# Designing a minibinder against a Uma2 family endonuclease

The target is a Uma2 family endonuclease from Cyanophyceae.

Target sequence: MITTLIEPEAEPILISDLTWREFKAVEQLIDPPGLRLSFLDGVLEILKNPGKKYQIIKERIASLVEIYLEFLELDFTSTGSVTLENEFEKVKKEGDKSYELGANRKRPDLVIEVVVSSGGIDKLEAYKRLQIPEVWFWMNDELLFYSY

Starting binder: MTLAELFQKAKKKGVKHARVVFEPQGDGTIKVIILDEEGNVIASSIMRAFFDFPKPKTTAYDVELKEEER

Predicted structure:
Amino acid sequence: MITTLIEPEAEPILISDLTWREFKAVEQLIDPPGLRLSFLDGVLEILKNPGKKYQIIKERIASLVEIYLEFLELDFTSTGSVTLENEFEKVKKEGDKSYELGANRKRPDLVIEVVVSSGGIDKLEAYKRLQIPEVWFWMNDELLFYSY
Amino acid sequence: MTLAELFQKAKKKGVKHARVVFEPQGDGTIKVIILDEEGNVIASSIMRAFFDFPKPKTTAYDVELKEEER
Repeated sequence: MITTLIEPEAEPILISDLTWREFKAVEQLIDPPGLRLSFLDGVLEILKNPGKKYQIIKERIASLVEIYLEFLELDFTSTGSVTLENEFEKVKKEGDKSYELGANRKRPDLVIEVVVSSGGIDKLEAYKRLQIPEVWFWMNDELLFYSY
Repeated sequence: MTLAELFQKAKKKGVKHARVVFEPQGDGTIKVIILDEEGNVIASSIMRAFFDFPKPKTTAYDVELKEEER
């Protein structure tokens, strides 16, 4: 059993009742060093970027995922962390690690989310609207797999 | 006043680095306070918020204001 080494981070701030235009106006006005901004269904999520412990865990999870993908003999390309946005669906989400499976992919086939807080926007719905076919969550020392 | 308007007000005052304070009000709202680098209040407003924590607390973040609009 792997116990999470990530201590609770600051709780996300969830500002509700915003339009997409209002969210984009904020995004255009600030460079939020140390913050991640996500948006879904009128809710702006503001989360402090996790510290070094998160980065260590994220890289360990990526190593395990890549070993597994190699075991399955899948052709993959690591595309690192990713910022995903869809203006039509009015959604923005950052993924912790991302992978293209196969050649000539224009968007990730797999996104890994390292869950560092108990709250926030509906991550599964966000990735669904961003048309990511598969998302794996590292949560409570477990790796959970979702396909749409 | 919207969140973007708060930051815009700071930008109009020439502020380059601001501190944003999020103060839960206990009624499903949050007070957002923008401070300059010297700790002076530039502006504040109360906004609708979600609280999915048992005990939301006041938090503060430092942000940089962009030099020009895109």

All structures and binding effects here are model predictions, and experiments might show otherwise.

## 1. Phe53 to Tyr

Binder Phe53, in a loop, rests against the target's Glu11. What does changing it to Tyr do to the strength of the complex?

It is predicted to strengthen it. Tyrosine keeps that contact and gains a hydrogen bond to the backbone of target Pro12, probably through its added hydroxyl. This mutant becomes the parent, the best design so far, on which further changes are made.

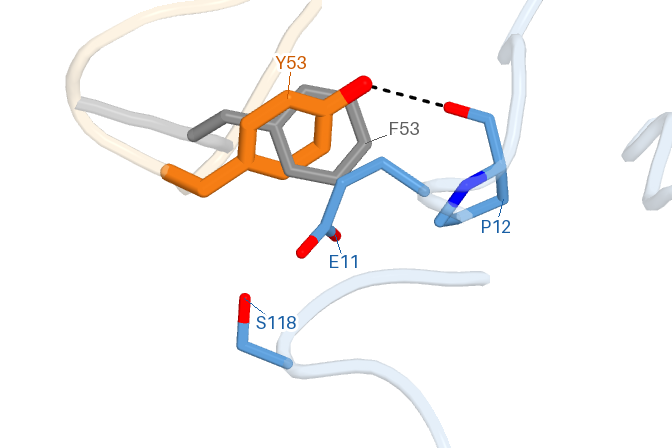
Phe53 to Tyr beside Glu11, Pro12 and Ser118, with the old side chain gray, the new one orange and target residues blue. Each close-up shows one of several predicted models, with close polar atoms joined by dashes; the text goes by what most predictions agree on, which may be fewer bonds.

## 2. Arg48 to Gln and Lys66 to Met

Binder Arg48 pairs backbones with target Ser16 and forms a salt bridge with Asp17. Binder Lys66 hydrogen-bonds to the backbones of target Glu27 and Leu29 and lies against Leu29, Ile30 and Asp31. Would Gln48 and Met66 together tighten the grip?

No, the predicted grip is far weaker, with no reliable binding arrangement. Both changes remove positive charge near acidic target residues, a plausible cause, but their effects cannot be separated.

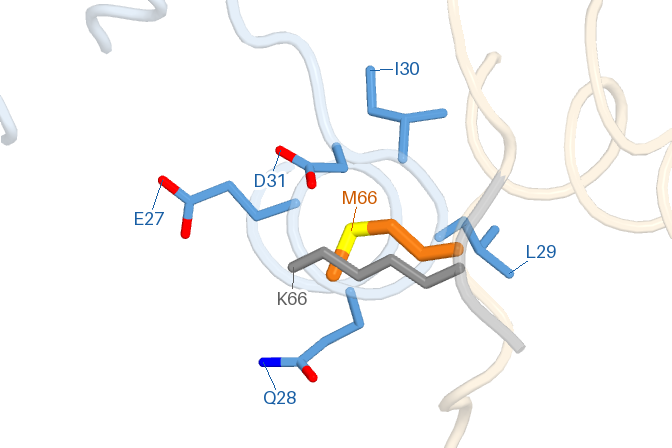
Lys66 to Met, overlaid on the parent's pose beside target residues Glu27 through Asp31.

## 3. Phe7 to Tyr

Phe7, on the binder's first helix, nestles against target Val26, Leu29 and Ile30. Does tyrosine here weaken binding?

Yes, greatly: the prediction no longer settles on a complex. This greasy patch probably offers the hydroxyl no partner to replace the water it gives up.

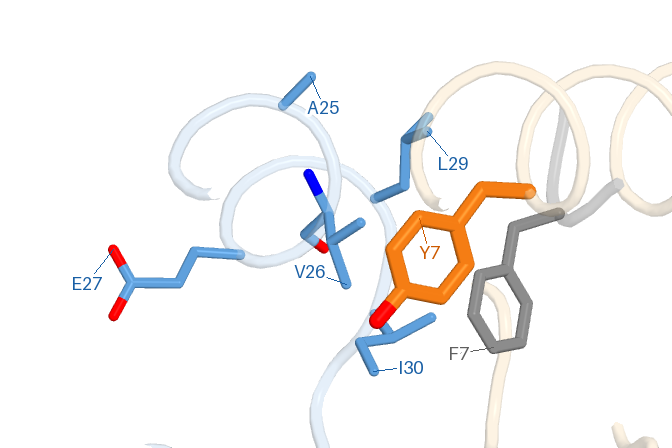
Phe7 to Tyr, overlaid on the parent's pose near target Val26, Leu29 and Ile30.

## 4. Phe7 to Leu

Leucine offers a purely nonpolar replacement for the ring touching target Val26, Leu29 and Ile30. Would skipping this mutant mean missing a better binder?

No, predicted binding falls sharply, and the binder's placement becomes uncertain. Being hydrophobic seems insufficient; the patch may need phenylalanine's reach and flat shape.

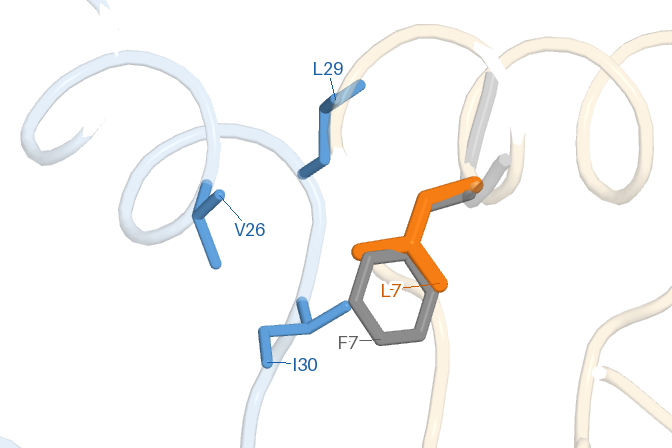
Phe7 to Leu, superimposed on the parent's pose with target Val26, Leu29 and Ile30.

## 5. Ala49 to Glu

Binder Ala49, in a loop, only grazes target Leu14, Ile15 and Ser16. What does glutamate here do to the complex?

It weakens it severely in the model, leaving no trustworthy pose. The residues on either side pair with the target's backbone, so a longer, charged side chain may disrupt a close fit.

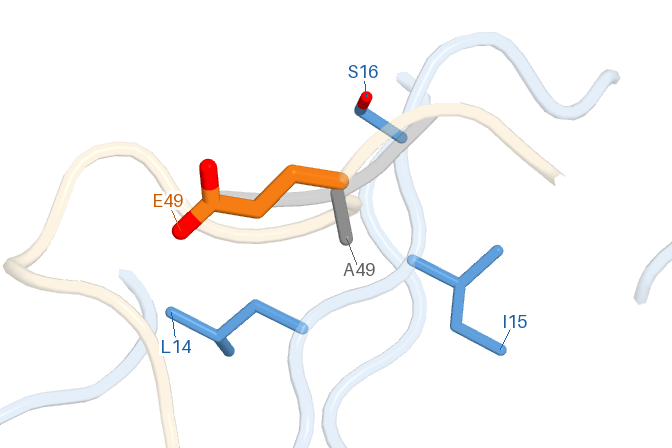
Ala49 to Glu, placed on the parent's pose beside target Leu14, Ile15 and Ser16.

## 6. Phe50 to Ala

Binder Phe50, in the same loop, leans on target Leu14 and shares a backbone hydrogen bond with it. Would trimming it to alanine strengthen the grip?

No, predicted binding stays roughly where it was, and the parent is kept. Alanine preserves the hydrogen bond and touches target Val43 instead of packing on Leu14. The ring apparently contributes little.

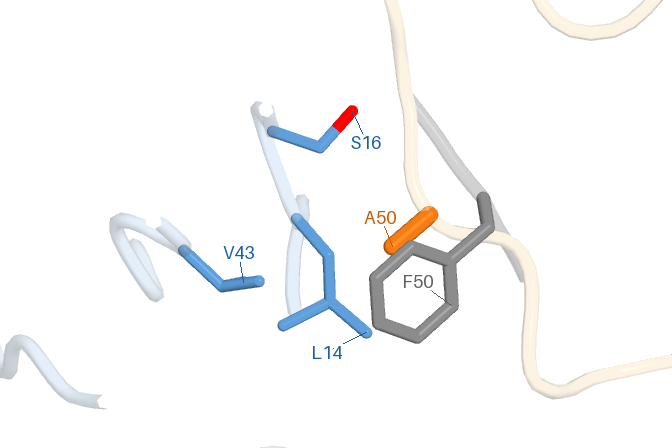
Phe50 to Ala with target Leu14, Ser16 and Val43.

## 7. Tyr61 to Trp

Tyr61, on the binder's fourth strand, sits against target Leu35, Ile46 and Lys48. Does tryptophan weaken binding?

Yes, the model says it does. Tryptophan retains those neighbors and also reaches target Ile13, so the contacts alone do not explain the decline. The larger ring may fit less comfortably.

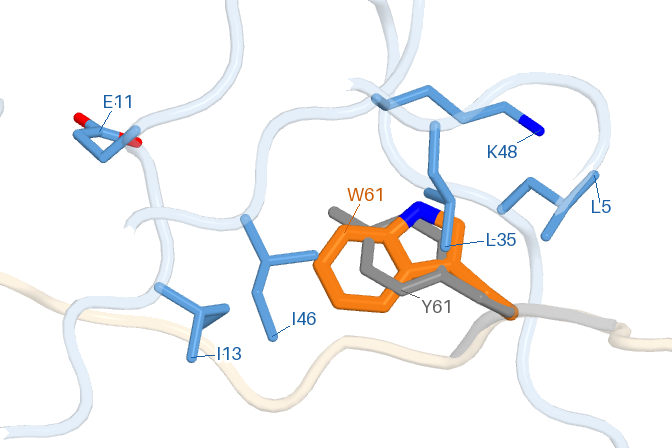
Tyr61 to Trp among target residues including Ile13, Leu35, Ile46 and Lys48.

## 8. Phe7 to Arg

This change puts a long, charged side chain where the binder's ring meets target Val26, Leu29 and Ile30. Would passing it over cost us a better binder?

No, it is predicted to bind far worse, with no dependable pose. Burying a charge is probably costly, and all three replacements suggest a need for phenylalanine's particular shape and nonpolar surface.

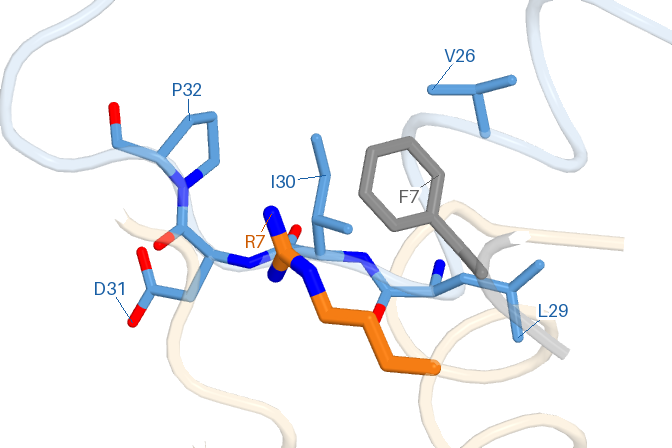
Phe7 to Arg, overlaid on the parent's pose near target Val26, Leu29, Ile30 and Asp31.

## 9. Arg48 to Asn and Leu65 to Trp

Binder Arg48 engages target Ser16 and Asp17, while binder Leu65, in a loop, just brushes target Leu29 and Ile30. What do Asn48 and Trp65 do to the complex?

They are predicted to weaken it drastically, and no clear binding mode emerges. Asparagine cannot form the salt bridge, and tryptophan may crowd its surroundings. Either or both could be responsible.

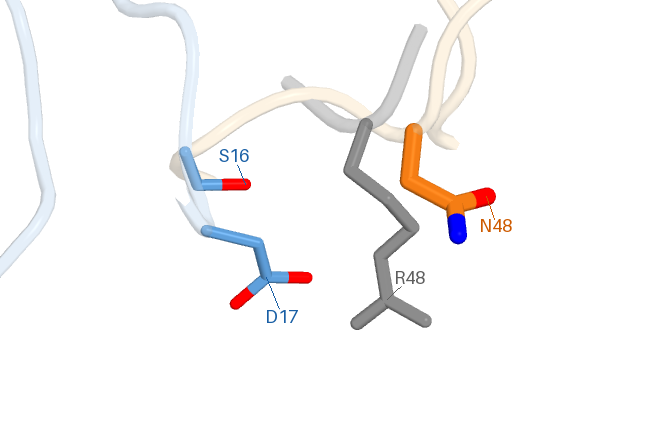
Arg48 to Asn, placed on the parent's pose beside target Ser16 and Asp17.

## 10. Tyr61 to Lys

Binder Tyr61 lays its ring against target Leu35, Ile46 and Lys48. Would a flexible lysine grip better?

No, the computed grip is much weaker, and the model cannot place the binder with confidence. Lysine likely covers the hydrophobic residues poorly while bringing a like charge near the target's Lys48.

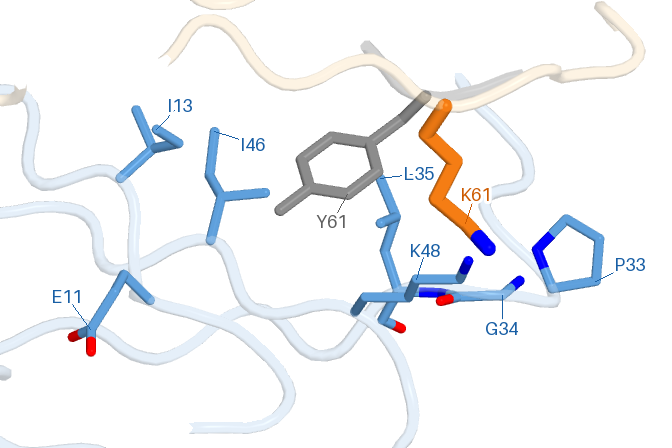
Tyr61 to Lys, superimposed on the parent's pose near target Leu35, Ile46 and Lys48.

## 11. Ala49 to Ile

Isoleucine adds uncharged bulk where binder Ala49 skims target Leu14, Ile15 and Ser16. Does it weaken binding?

Yes, heavily, with no convincing complex predicted. Since charged and nonpolar replacements both do badly, size is the likelier problem.

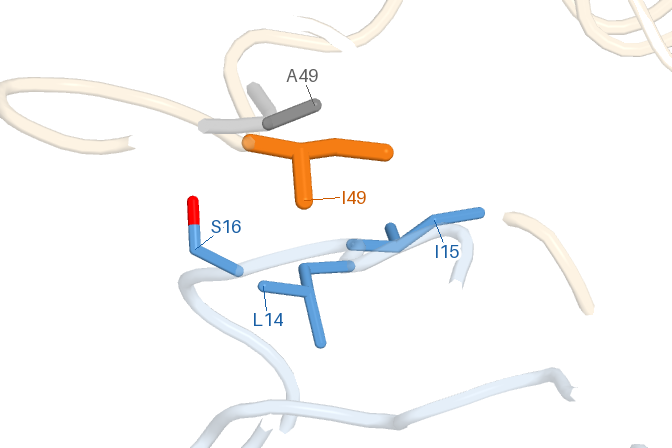
Ala49 to Ile, overlaid on the parent's pose with target Leu14, Ile15 and Ser16.

## 12. Tyr53 to Leu

Binder Tyr53 touches target Glu11 and hydrogen-bonds to the backbone of Pro12. Would leaving out a leucine mutant mean overlooking a better binder?

No, modelled binding drops steeply and the pose becomes unreliable. Phenylalanine supported a complex without any hydroxyl, so losing the aromatic ring probably matters most.

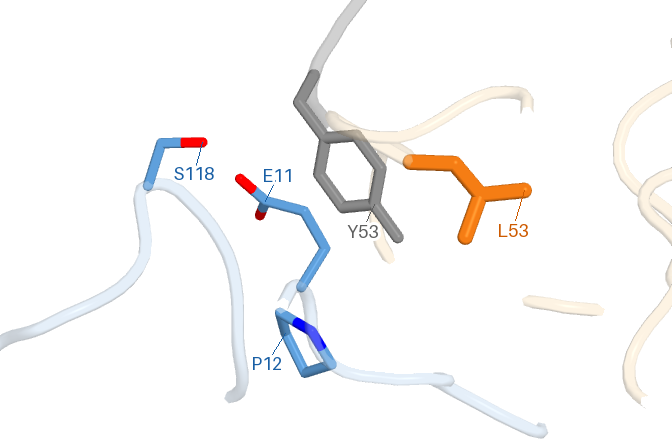
Tyr53 to Leu, placed on the parent's pose near target Glu11, Pro12 and Ser118.

## 13. Phe50 to Leu

The parent still has Phe50 packed against, and backbone-bonded to, target Leu14. What does leucine here do to the complex?

It strengthens it in the prediction, making this mutant the new parent. Leucine keeps both interactions and adds contact with target Ser16 and Val43, suggesting that it covers this surface more fully.

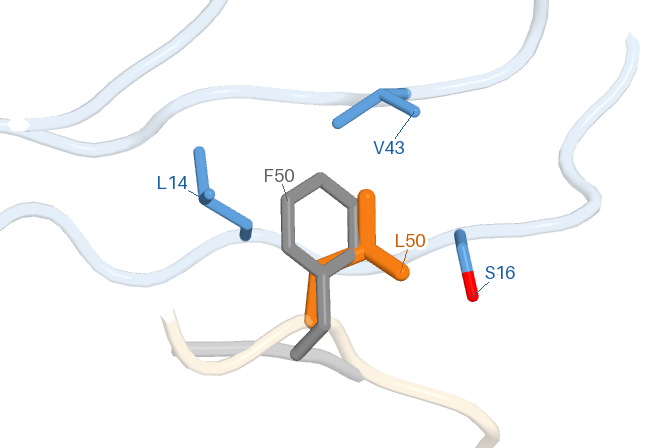
Phe50 to Leu beside target Leu14, Ser16 and Val43.

## 14. Ala4 to Ile

Ala4, on the binder's first helix, faces Ala25 on a target helix. Would isoleucine strengthen the grip?

No, the expected grip is far weaker, with no well-defined pose. Two facing alanines let helices approach closely, and a branched side chain may wedge them apart.

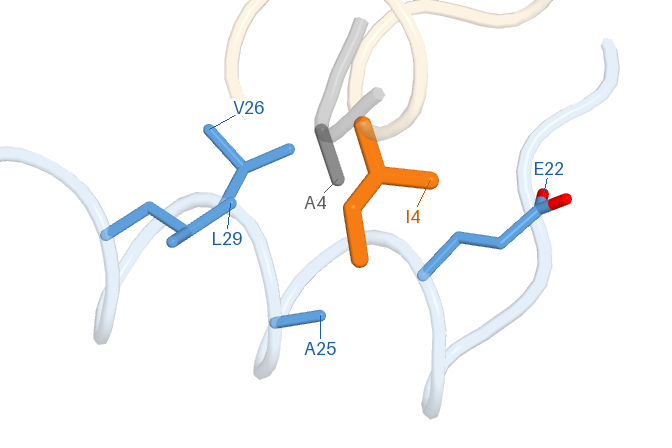
Ala4 to Ile, overlaid on the parent's pose near target Glu22, Ala25, Val26 and Leu29.

## 15. Leu50 to Tyr

Binder Leu50 contacts target Leu14, Ser16 and Val43. Does tyrosine in its place weaken binding?

No, predicted binding looks about the same, and Leu50 stays. Tyrosine loses the Ser16 contact but keeps the backbone bond and touches both Leu14 and Val43. Reaching those two together, which neither phenylalanine nor alanine did, may be what counts.

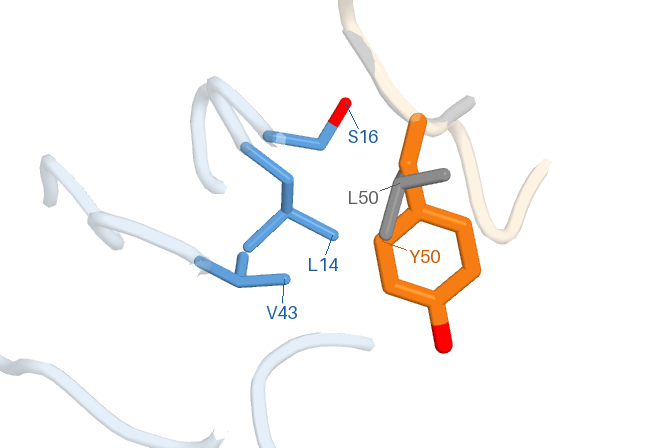
Leu50 to Tyr with target Leu14, Ser16 and Val43.

## 16. Gln8 to Leu and Arg48 to Lys

Gln8, on the binder's first helix, touches target Leu29, and binder Arg48 holds target Ser16 and Asp17. Would setting aside Leu8 with Lys48 mean missing a better binder?

Yes, the pair is predicted to bind better, and both changes are kept. The contacts are unchanged, including the salt bridge. Leucine may suit nonpolar Leu29 better than glutamine does, but neither change can be credited alone.

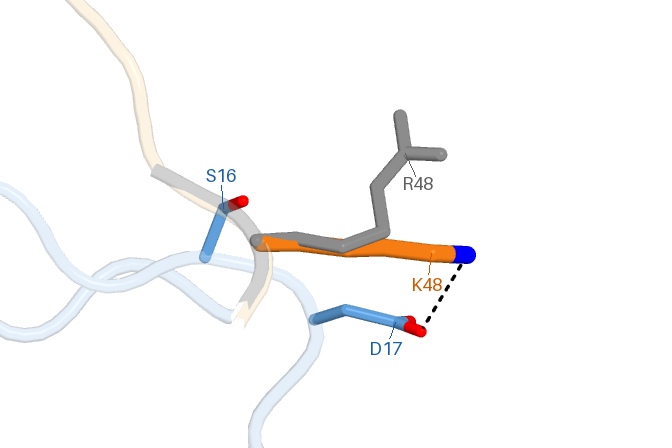
Arg48 to Lys beside target Ser16 and Asp17.

## What this target wants from a binder

The best design carries Gln8 to Leu, Arg48 to Lys, Phe50 to Leu and Phe53 to Tyr. It is predicted to bind far better than the start, with a confidently modelled interface.

Final binder: MTLAELFLKAKKKGVKHARVVFEPQGDGTIKVIILDEEGNVIASSIMKALFDYPKPKTTAYDVELKEEER

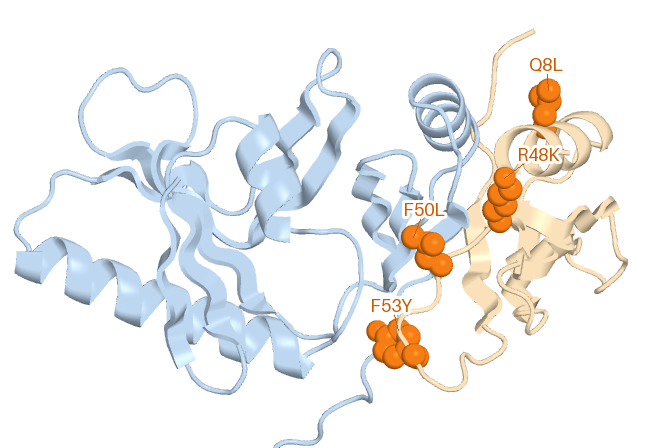
The final complex, with the target pale blue, the binder pale orange and side chains that differ from the start as orange spheres.

Along the target's helix, the predictions favor binder Phe7 against Val26, Leu29 and Ile30, with Leu8 accepted beside it. Binder Tyr61 is preferred over tryptophan or lysine against target Leu35, Ile46 and Lys48. Position 53 favors an aromatic ring by target Glu11, with tyrosine best, although its hydrogen bond to Pro12 is absent from the final model.

Backbone hydrogen bonds link binder positions 48 and 50 to target Ser16 and Leu14, and positions 64 and 66 to Asp31 and Leu29. Binder position 50 is forgiving, with leucine and tyrosine about equal. Keeping positive charge at binder positions 48 and 66 looks prudent, though neither was changed alone.

The predictions argue against enlarging the binder's Ala4 or Ala49, replacing its Phe7, or giving up its rings at positions 53 and 61.